# Mutating a nanobody against a Kryptosalinivirus SPOR domain-containing protein

The target is a SPOR domain-containing protein from Kryptosalinivirus: MAEYTREFETRTEYVVEFRIDPEGKWEKWLLGGYGSVDKAIELKNSIEEHHGHDVRVVEERISREVLID

The starting nanobody, numbered sequentially along the chain: EVQLQASGGGLVQAGGSLRLSCAASGRTSSLLVMAWFRQAPGKEREFVTAIDLKIGIPSYTDSVKGRFTISRDNAKNTVYLEMNSLKPEDTAVYYCATSTEPMSARRFLSKESGYWGQGTQVTVSS

Modelled complex:
């Protein structure tokens, strides 16, 4: 299949999320969105170590595609 | 109890630079984060940047990326904001804030659980 060069903007961010209440909703640490998974994991571990709250790292893949010109 | 002292504001021409400081005193050992917010005349207070105090990972709002740099000096319990390539739209009162709890930018603004310093005025003339 011939491949067209589509204008595709894709980025991956690693979001550190926490929740104060185990039954509550997850919140983004500060603004969220880090480019390095290693830094996000370091931050997750640091927050967990200093508090008993749940913390996780979420990989967000964000893509943009033109639907109508 | 934590007290924050922000300083270093001033008047500068567009393209210029300023360095703000936020010094923490009191029970500082459990602080997780130090953040800078700003409030322009007639606008709501908004997040600018923050740094994790335990391992030093910063976060920046898009409009200041590449122009502002946040750093910390653990020995002095002080956080610095280097502001370069200043624009008139950076004019605001700058506030520092901190917390012993995990925080989002929205949570800082909607709760009074954190500690806030008095503001320092930054004015950028065109």
């Amino acid at each position: 299949m011939a491949e067209y060069t589509r204008e595709f903007e894709t980025r991956t961010e690693y979001v550190v999320e926490f929740r104060i209440d185990p039954e509550g909703k997850w919140e983004k640490w500060l603004l969220g969105g880090y480019g390095s998974v290693d830094k996000a994991i370091e931050l997750k571990n640091s927050i967990e170590e200093h508090h008993g709250h749940d913390v996780r790292v979420v990989e967000e893949r964000i893509s943009r595609e033109v639907l109508i010109d | 109890e934590v007290q924050l002292q922000a300083s270093g504001g001033g008047l500068v021409q567009a393209g210029g630079s300023l360095r703000l400081s936020c010094a923490a005193s009191g029970r500082t050992s459990s602080l997780l984060v130090m953040a800078w917010f700003r409030q322009a005349p007639g606008k709501e207070r908004e997040f600018v940047t923050a740094i994790d105090l335990k391992i030093g990972i910063p976060s920046y709002t898009d409009s200041v990326k590449g122009r502002f740099t946040i750093s910390r000096d653990n020995a002095k319990n002080t956080v610095y904001l280097e502001m370069n390539s200043l624009k008139p739209e950076d004019t605001a009162v700058y506030y520092c804030a901190t917390s012993t709890e995990p925080m989002s930018a929205r949570r800082f603004l909607s709760k009074e659980s954190g500690y806030w310093g008095q503001g320092t005025q930054v004015t950028v003339s065109s």

All structures and binding outcomes here are computed predictions, with no measurements behind them.

## 1. Ile55 to His, Pro102 to Trp, Ser104 to Asp

In the binder's CDR2, Ile55 rests on the target's helical Glu42, Leu43 and Ser46. In CDR3, Pro102 nestles among target Phe18, Trp29, Ile47, His51 and His53, while Ser104 grazes target Glu27.

For this mutant, predicted binding is far lower, with no reliable bound structure. Tryptophan may overfill the proline's pocket, and aspartate may repel Glu27.

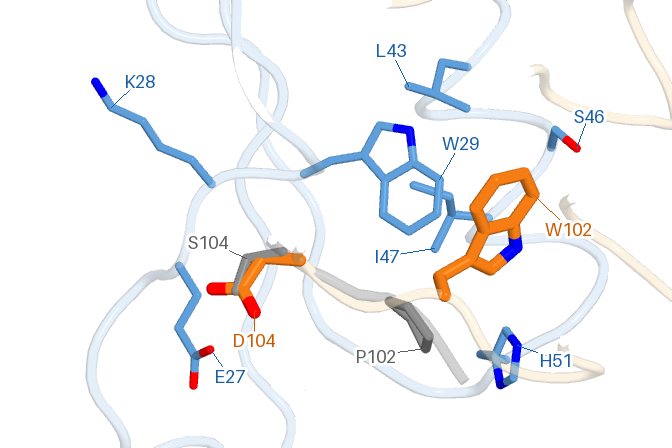
Pro102 to Trp and Ser104 to Asp, old side chains gray and new orange, with target residues including Glu27, Trp29 and His51 in blue. Dashes in these pictures mark polar contacts in a single prediction; the text goes by what most predictions agree on, which may be fewer bonds.

## 2. Leu32 to Met, Ile55 to Leu, Met103 to Leu

Leu32 in CDR1 touches target His50 and His51, Ile55 lies on the target helix, and Met103 pairs backbone to backbone with target Leu30.

These mutations leave the modelled hold far looser than the running best's. The binder cannot be placed confidently, so contacts don't explain why such conservative changes cost so much.

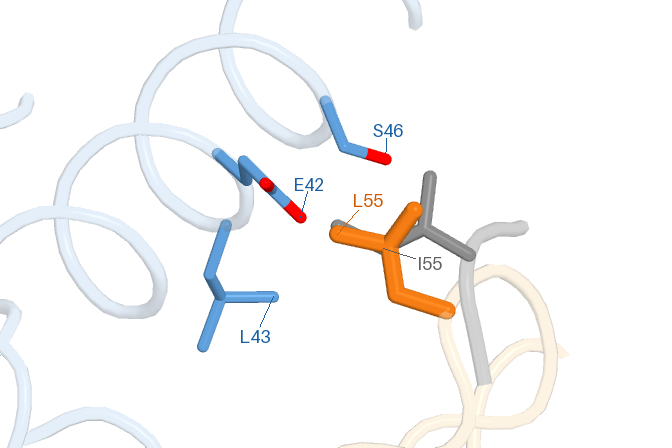
Ile55 to Leu beside target Glu42, Leu43 and Ser46.

## 3. Asp52 to Met, Pro58 to Arg, Pro102 to Gly

In CDR2, Asp52 contacts target Leu43 and Pro58 brushes target Tyr34. Pro102 fills the target's largely aromatic pocket.

The predicted advantage goes to the running best by a wide margin, and no convincing complex emerges. Glycine may both empty the pocket and loosen CDR3.

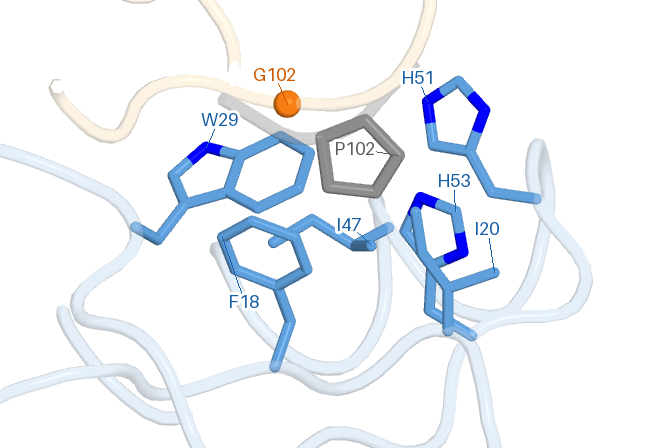
Pro102 to Gly among target Phe18, Trp29, Ile47 and His51.

## 4. Asp52 to Glu, Ile55 to Val, Ala105 to Val

Asp52 and Ile55 both meet the target helix at Leu43, while Ala105 in CDR3 shares a backbone hydrogen bond with target Leu30.

Predicted binding is higher, and all three mutations carry forward as the running best. Glu52 keeps target Leu43, reaches Trp29 and hydrogen-bonds to Ser46. Val55 retains target Glu42 and Ser46, and Val105 packs against target Leu30 and Leu31. Longer reach and added hydrophobic contact plausibly help, though no mutation is isolated.

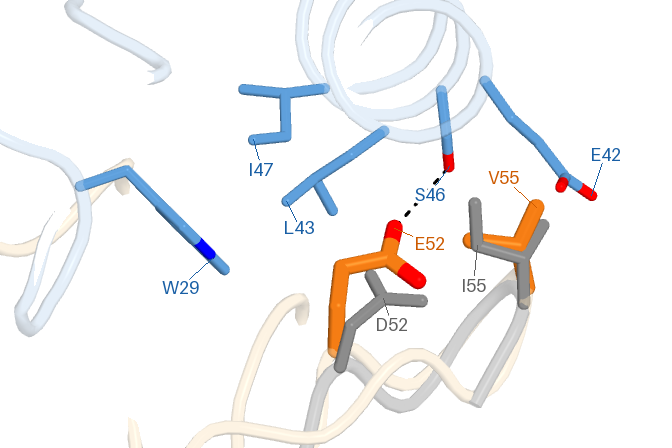
Ile55 to Val and Asp52 to Glu beside target Trp29, Glu42, Leu43 and Ser46.

## 5. Thr100 to Asp, Glu101 to Leu, Met103 to Tyr

In CDR3, Thr100 and Met103 make backbone hydrogen bonds to target His51 and Leu30, respectively. Glu101 skims target Ile20, His51 and His53.

The changes leave the predicted hold looser. Both bonds survive and Leu101 stays peripheral, but nearby packing shifts, with binder Pro102 losing target Ile20. The new side chains seem to add little, although the contacts reveal no clear cause.

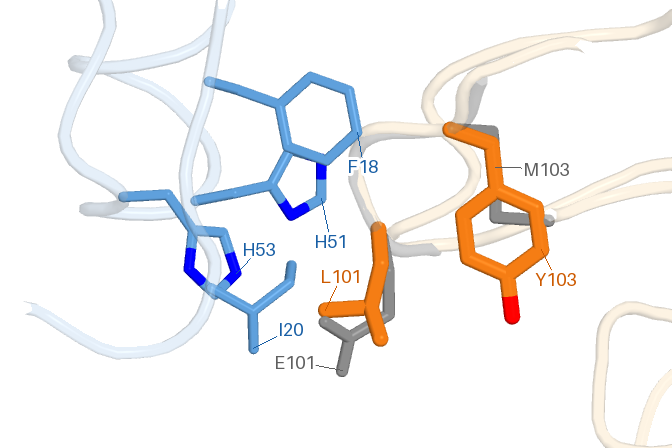
Met103 to Tyr and Glu101 to Leu near target Phe18, Ile20, His51 and His53.

## 6. Ile57 to Ser, Glu101 to Pro, Val105 to Ala

Ile57 in CDR2 sits against target Tyr34, Lys39, Glu42 and Leu43. Glu101 is at the binder's contact edge, and Val105 covers target Leu30 and Leu31.

The computed comparison strongly favors the running best, and the mutant's placement is uncertain. Shrinking two hydrophobic side chains probably sacrifices packing, and proline may distort CDR3.

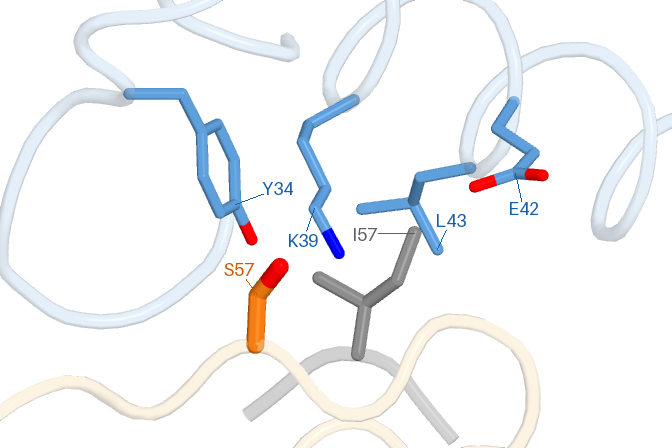
Ile57 to Ser beside target Tyr34, Lys39, Glu42 and Leu43.

## 7. Ser59 to Met, Pro102 to Asn, Arg107 to Met

Ser59 in CDR2 touches target Leu30. In CDR3, Pro102 occupies the pocket and Arg107 forms a salt bridge with target Glu27.

Expected binding is lower. Met59 spreads over the target loop from Leu30 to Tyr34, Met107 meets target Phe18, and binder Arg106 takes over the salt bridge. Asn102 hydrogen-bonds to target Trp29 and His53 but loses Ile20, Ile47 and His51, suggesting that polar bonds don't repay the lost packing.

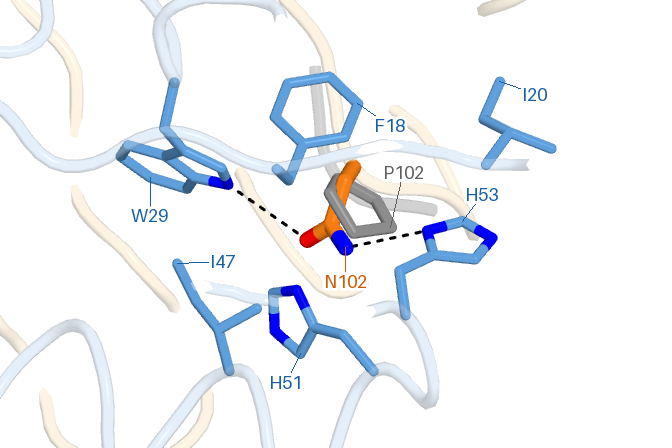
Pro102 to Asn among target Phe18, Trp29, Ile47 and His53.

## 8. Leu32 to Ile, Val105 to Leu, Arg107 to Lys

Binder Leu32 now contacts target Trp29, Ile47 and His50. Val105 covers the target's leucine pair, and Arg107 pairs with target Glu27.

These swaps loosen the modelled hold. Leu105 and Lys107 keep the same partners, Ile32 trades target His50 for His51, and binder Ser59 loses target Leu30. With the chemistry nearly unchanged, side-chain shape may be responsible.

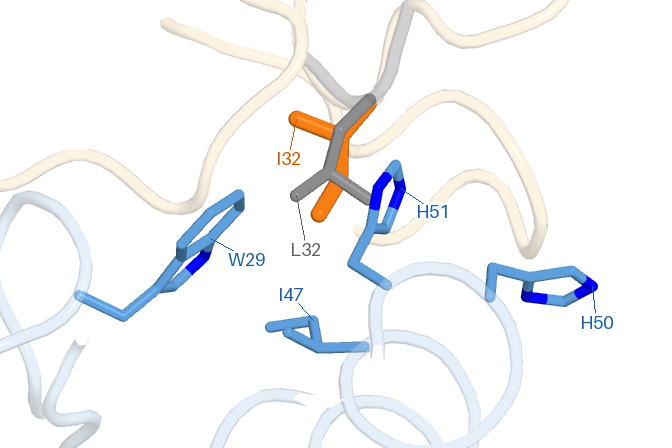
Leu32 to Ile beside target Trp29, Ile47, His50 and His51.

## 9. Ser59 to Arg, Glu101 to Ala, Arg107 to Tyr

On the binder, Ser59 meets target Leu30, Glu101 makes only glancing contact, and Arg107 supplies the salt bridge.

The running best has a large predicted advantage, and the mutant finds no dependable binding mode. Tyrosine cannot replace the charge facing target Glu27, and arginine may crowd the target loop.

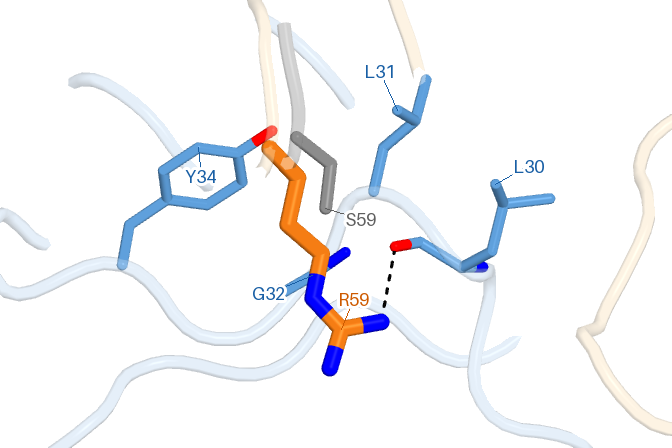
Ser59 to Arg near target Leu30, Leu31, Gly32 and Tyr34.

## 10. Pro58 to Phe, Pro102 to Ile, Val105 to Ile

Binder Pro58 grazes target Tyr34, Pro102 sits in the pocket, and Val105 contacts target Leu30 and Leu31.

For this set, computed binding is far lower. Phe58 still hardly reaches the target, Ile102 exchanges target Ile20 and His51 for His53, and Ile105 loses target Leu31. Binder Leu32 and Val33 also leave target Trp29, so the extra bulk may disturb how the loops seat.

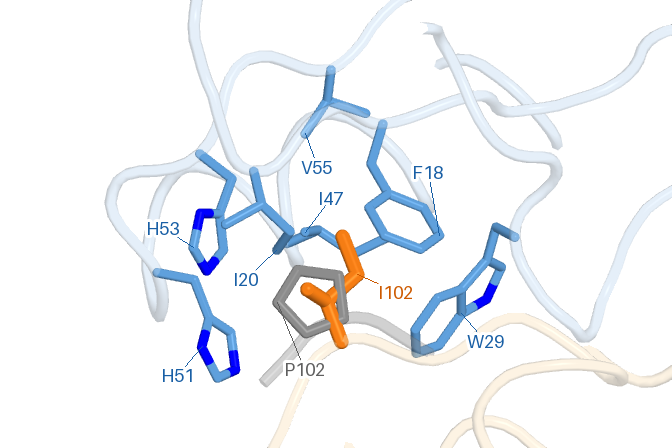
Pro102 to Ile among target Phe18, Trp29, Ile47 and His53.

## 11. Pro102 to Leu, Val105 to Gly, Arg107 to Glu

These CDR3 residues engage the target's pocket, leucine pair and Glu27, respectively.

Replacing them leaves the predicted hold far looser, without a trustworthy complex. Likely liabilities include the packing that glycine gives up and a negative charge facing Glu27.

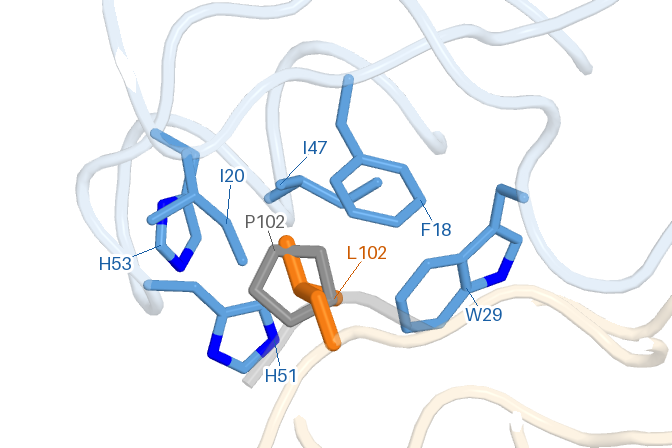
Pro102 to Leu among target Phe18, Trp29, Ile47 and His51.

## 12. Ser30 to Asn, Ala50 to Trp, Met103 to Phe

Ser30 in CDR1 has a backbone hydrogen bond to target His50. Ala50 in CDR2 rests against target Leu30, whose backbone pairs with binder Met103.

The prediction favors the running best heavily and gives the mutant no clear placement. Tryptophan is probably too large for a site where alanine already touches the target.

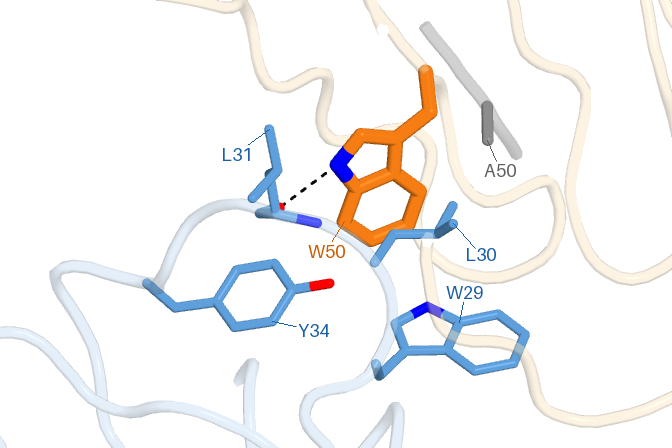
Ala50 to Trp beside target Trp29, Leu30, Leu31 and Tyr34.

## 13. Glu52 to Met, Ile57 to Leu, Ser104 to Arg

Binder Glu52 hydrogen-bonds to target Ser46, and Ile57 spans target Tyr34 and the helix. Ser104 touches target Phe18 and hydrogen-bonds to Glu27.

Modelled binding is far lower, and the bound arrangement is unresolved. Methionine cannot reproduce glutamate's hydrogen bond, and arginine may not fit the serine's space.

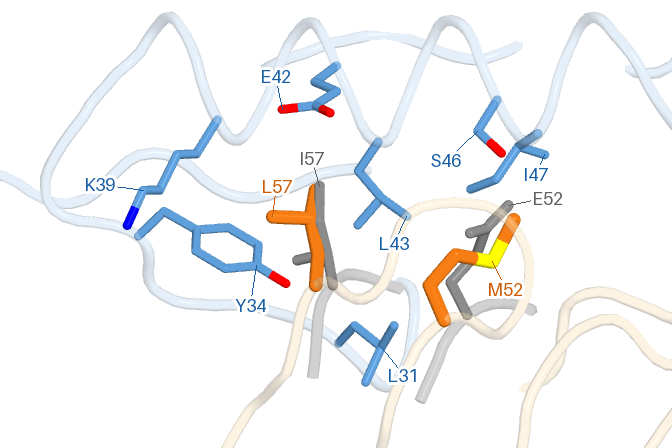
Ile57 to Leu and Glu52 to Met near target Tyr34, Glu42, Leu43 and Ser46.

## 14. Ser30 to Asp, Leu32 to Phe, Ser59 to Lys

Binder Ser30 bonds to target His50, Leu32 contacts target Trp29, Ile47 and His50, and Ser59 touches target Leu30.

The mutations leave the predicted hold tighter, and all three join the running best. Phe32 lies against target Trp29, Ser46, Ile47 and His51. Lys59 runs along target Leu30 and Tyr34 and hydrogen-bonds to the backbone of Leu31 and Gly33. Binder Val105 also gains a backbone bond to target Leu30. Asp30 has no steady contact, so the broader ring and lysine's reach are the likelier contributors, though neither is tested alone.

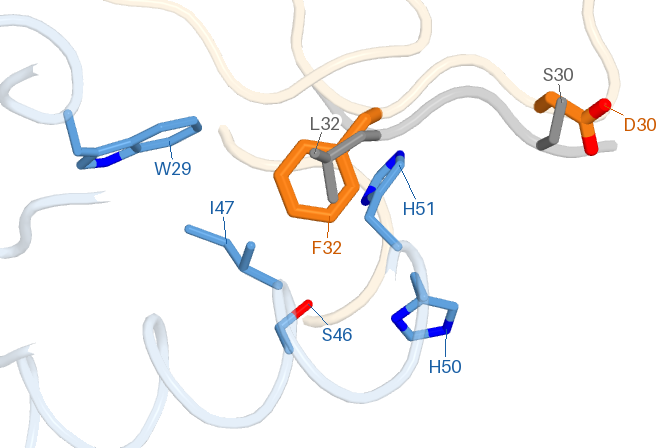
Leu32 to Phe and Ser30 to Asp near target Trp29, Ile47, His50 and His51.

## 15. Val33 to Leu, Glu52 to Ser, Pro102 to Asp

Val33 in CDR1 touches target Trp29, Glu52 reaches target Trp29, Leu43 and Ser46, and Pro102 fills the pocket.

The computed advantage lies with the running best, and it is large. Leu33 adds target Leu30 and Asp102 hydrogen-bonds to target His51 and His53, but Ser52 almost loses contact. Burying a charge and giving up the Ser46 bond probably outweigh the gains.

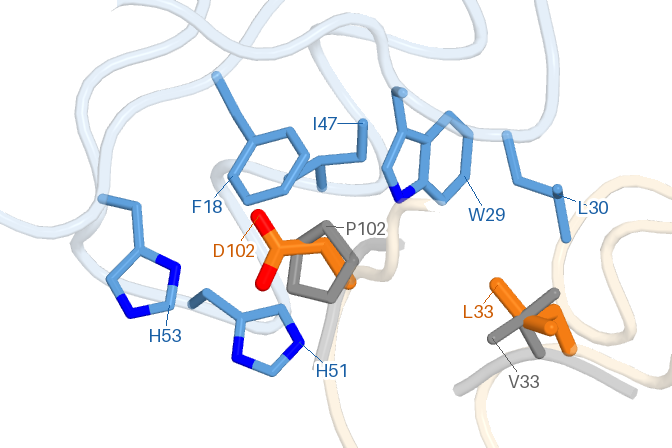
Pro102 to Asp and Val33 to Leu near target Trp29, Leu30, His51 and His53.

## 16. Ile57 to Leu, Ser104 to Asp, Val105 to Asp

Binder Ile57 spans target Tyr34 and the helix, Ser104 hydrogen-bonds to target Glu27, and Val105 grips the target's leucine pair.

For this mutant, predicted binding is far lower. Leu57 loses Tyr34, Asp104 sits close to Glu27, and Asp105 scarcely meets the leucines. Charge repulsion and lost hydrophobic cover are the likely costs.

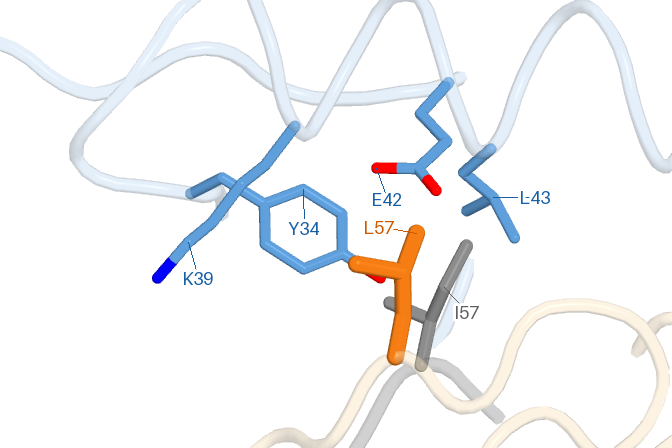
Ile57 to Leu beside target Tyr34, Lys39, Glu42 and Leu43.

## What the target wants from a binder

The best design is mutant 14, which includes the mutations of mutant 4 and is predicted to bind far better than the start, with a confidently modelled interface: EVQLQASGGGLVQAGGSLRLSCAASGRTSDLFVMAWFRQAPGKEREFVTAIELKVGIPKYTDSVKGRFTISRDNAKNTVYLEMNSLKPEDTAVYYCATSTEPMSVRRFLSKESGYWGQGTQVTVSS

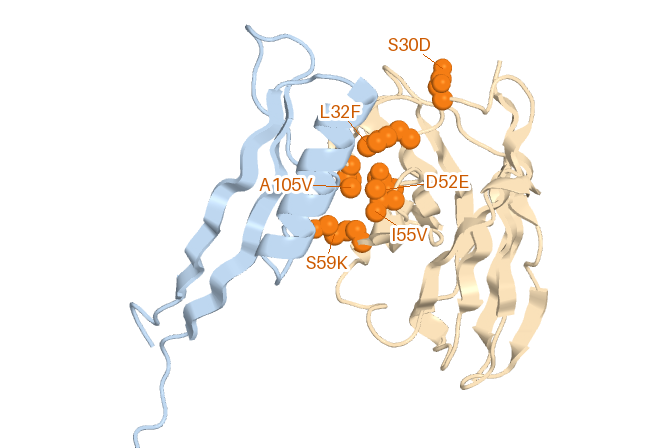
The final complex, target pale blue and binder pale orange, with side chains that differ from the start as orange spheres.

The predictions favor closely fitted packing around target Trp29, Leu30 and Leu31. In CDR3, that means compact Pro102 in the aromatic pocket, Val105 on the leucines, and backbone bonds from Met103 and Val105 to target Leu30. Along the target helix, they favor an aromatic ring at binder position 32 and branched hydrophobic residues at 55 and 57.

The favored polar residues have specific partners: Glu52 reaches target Ser46, Lys59 bonds to the target loop's backbone, and Ser104 and Arg107 complement target Glu27.

The predictions argue against acids near Glu27 or the leucine pair, great bulk at binder position 50, and replacing Pro102, since every mutant lacking it fares worse. Because mutations always come in threes, these preferences for individual positions remain inferences.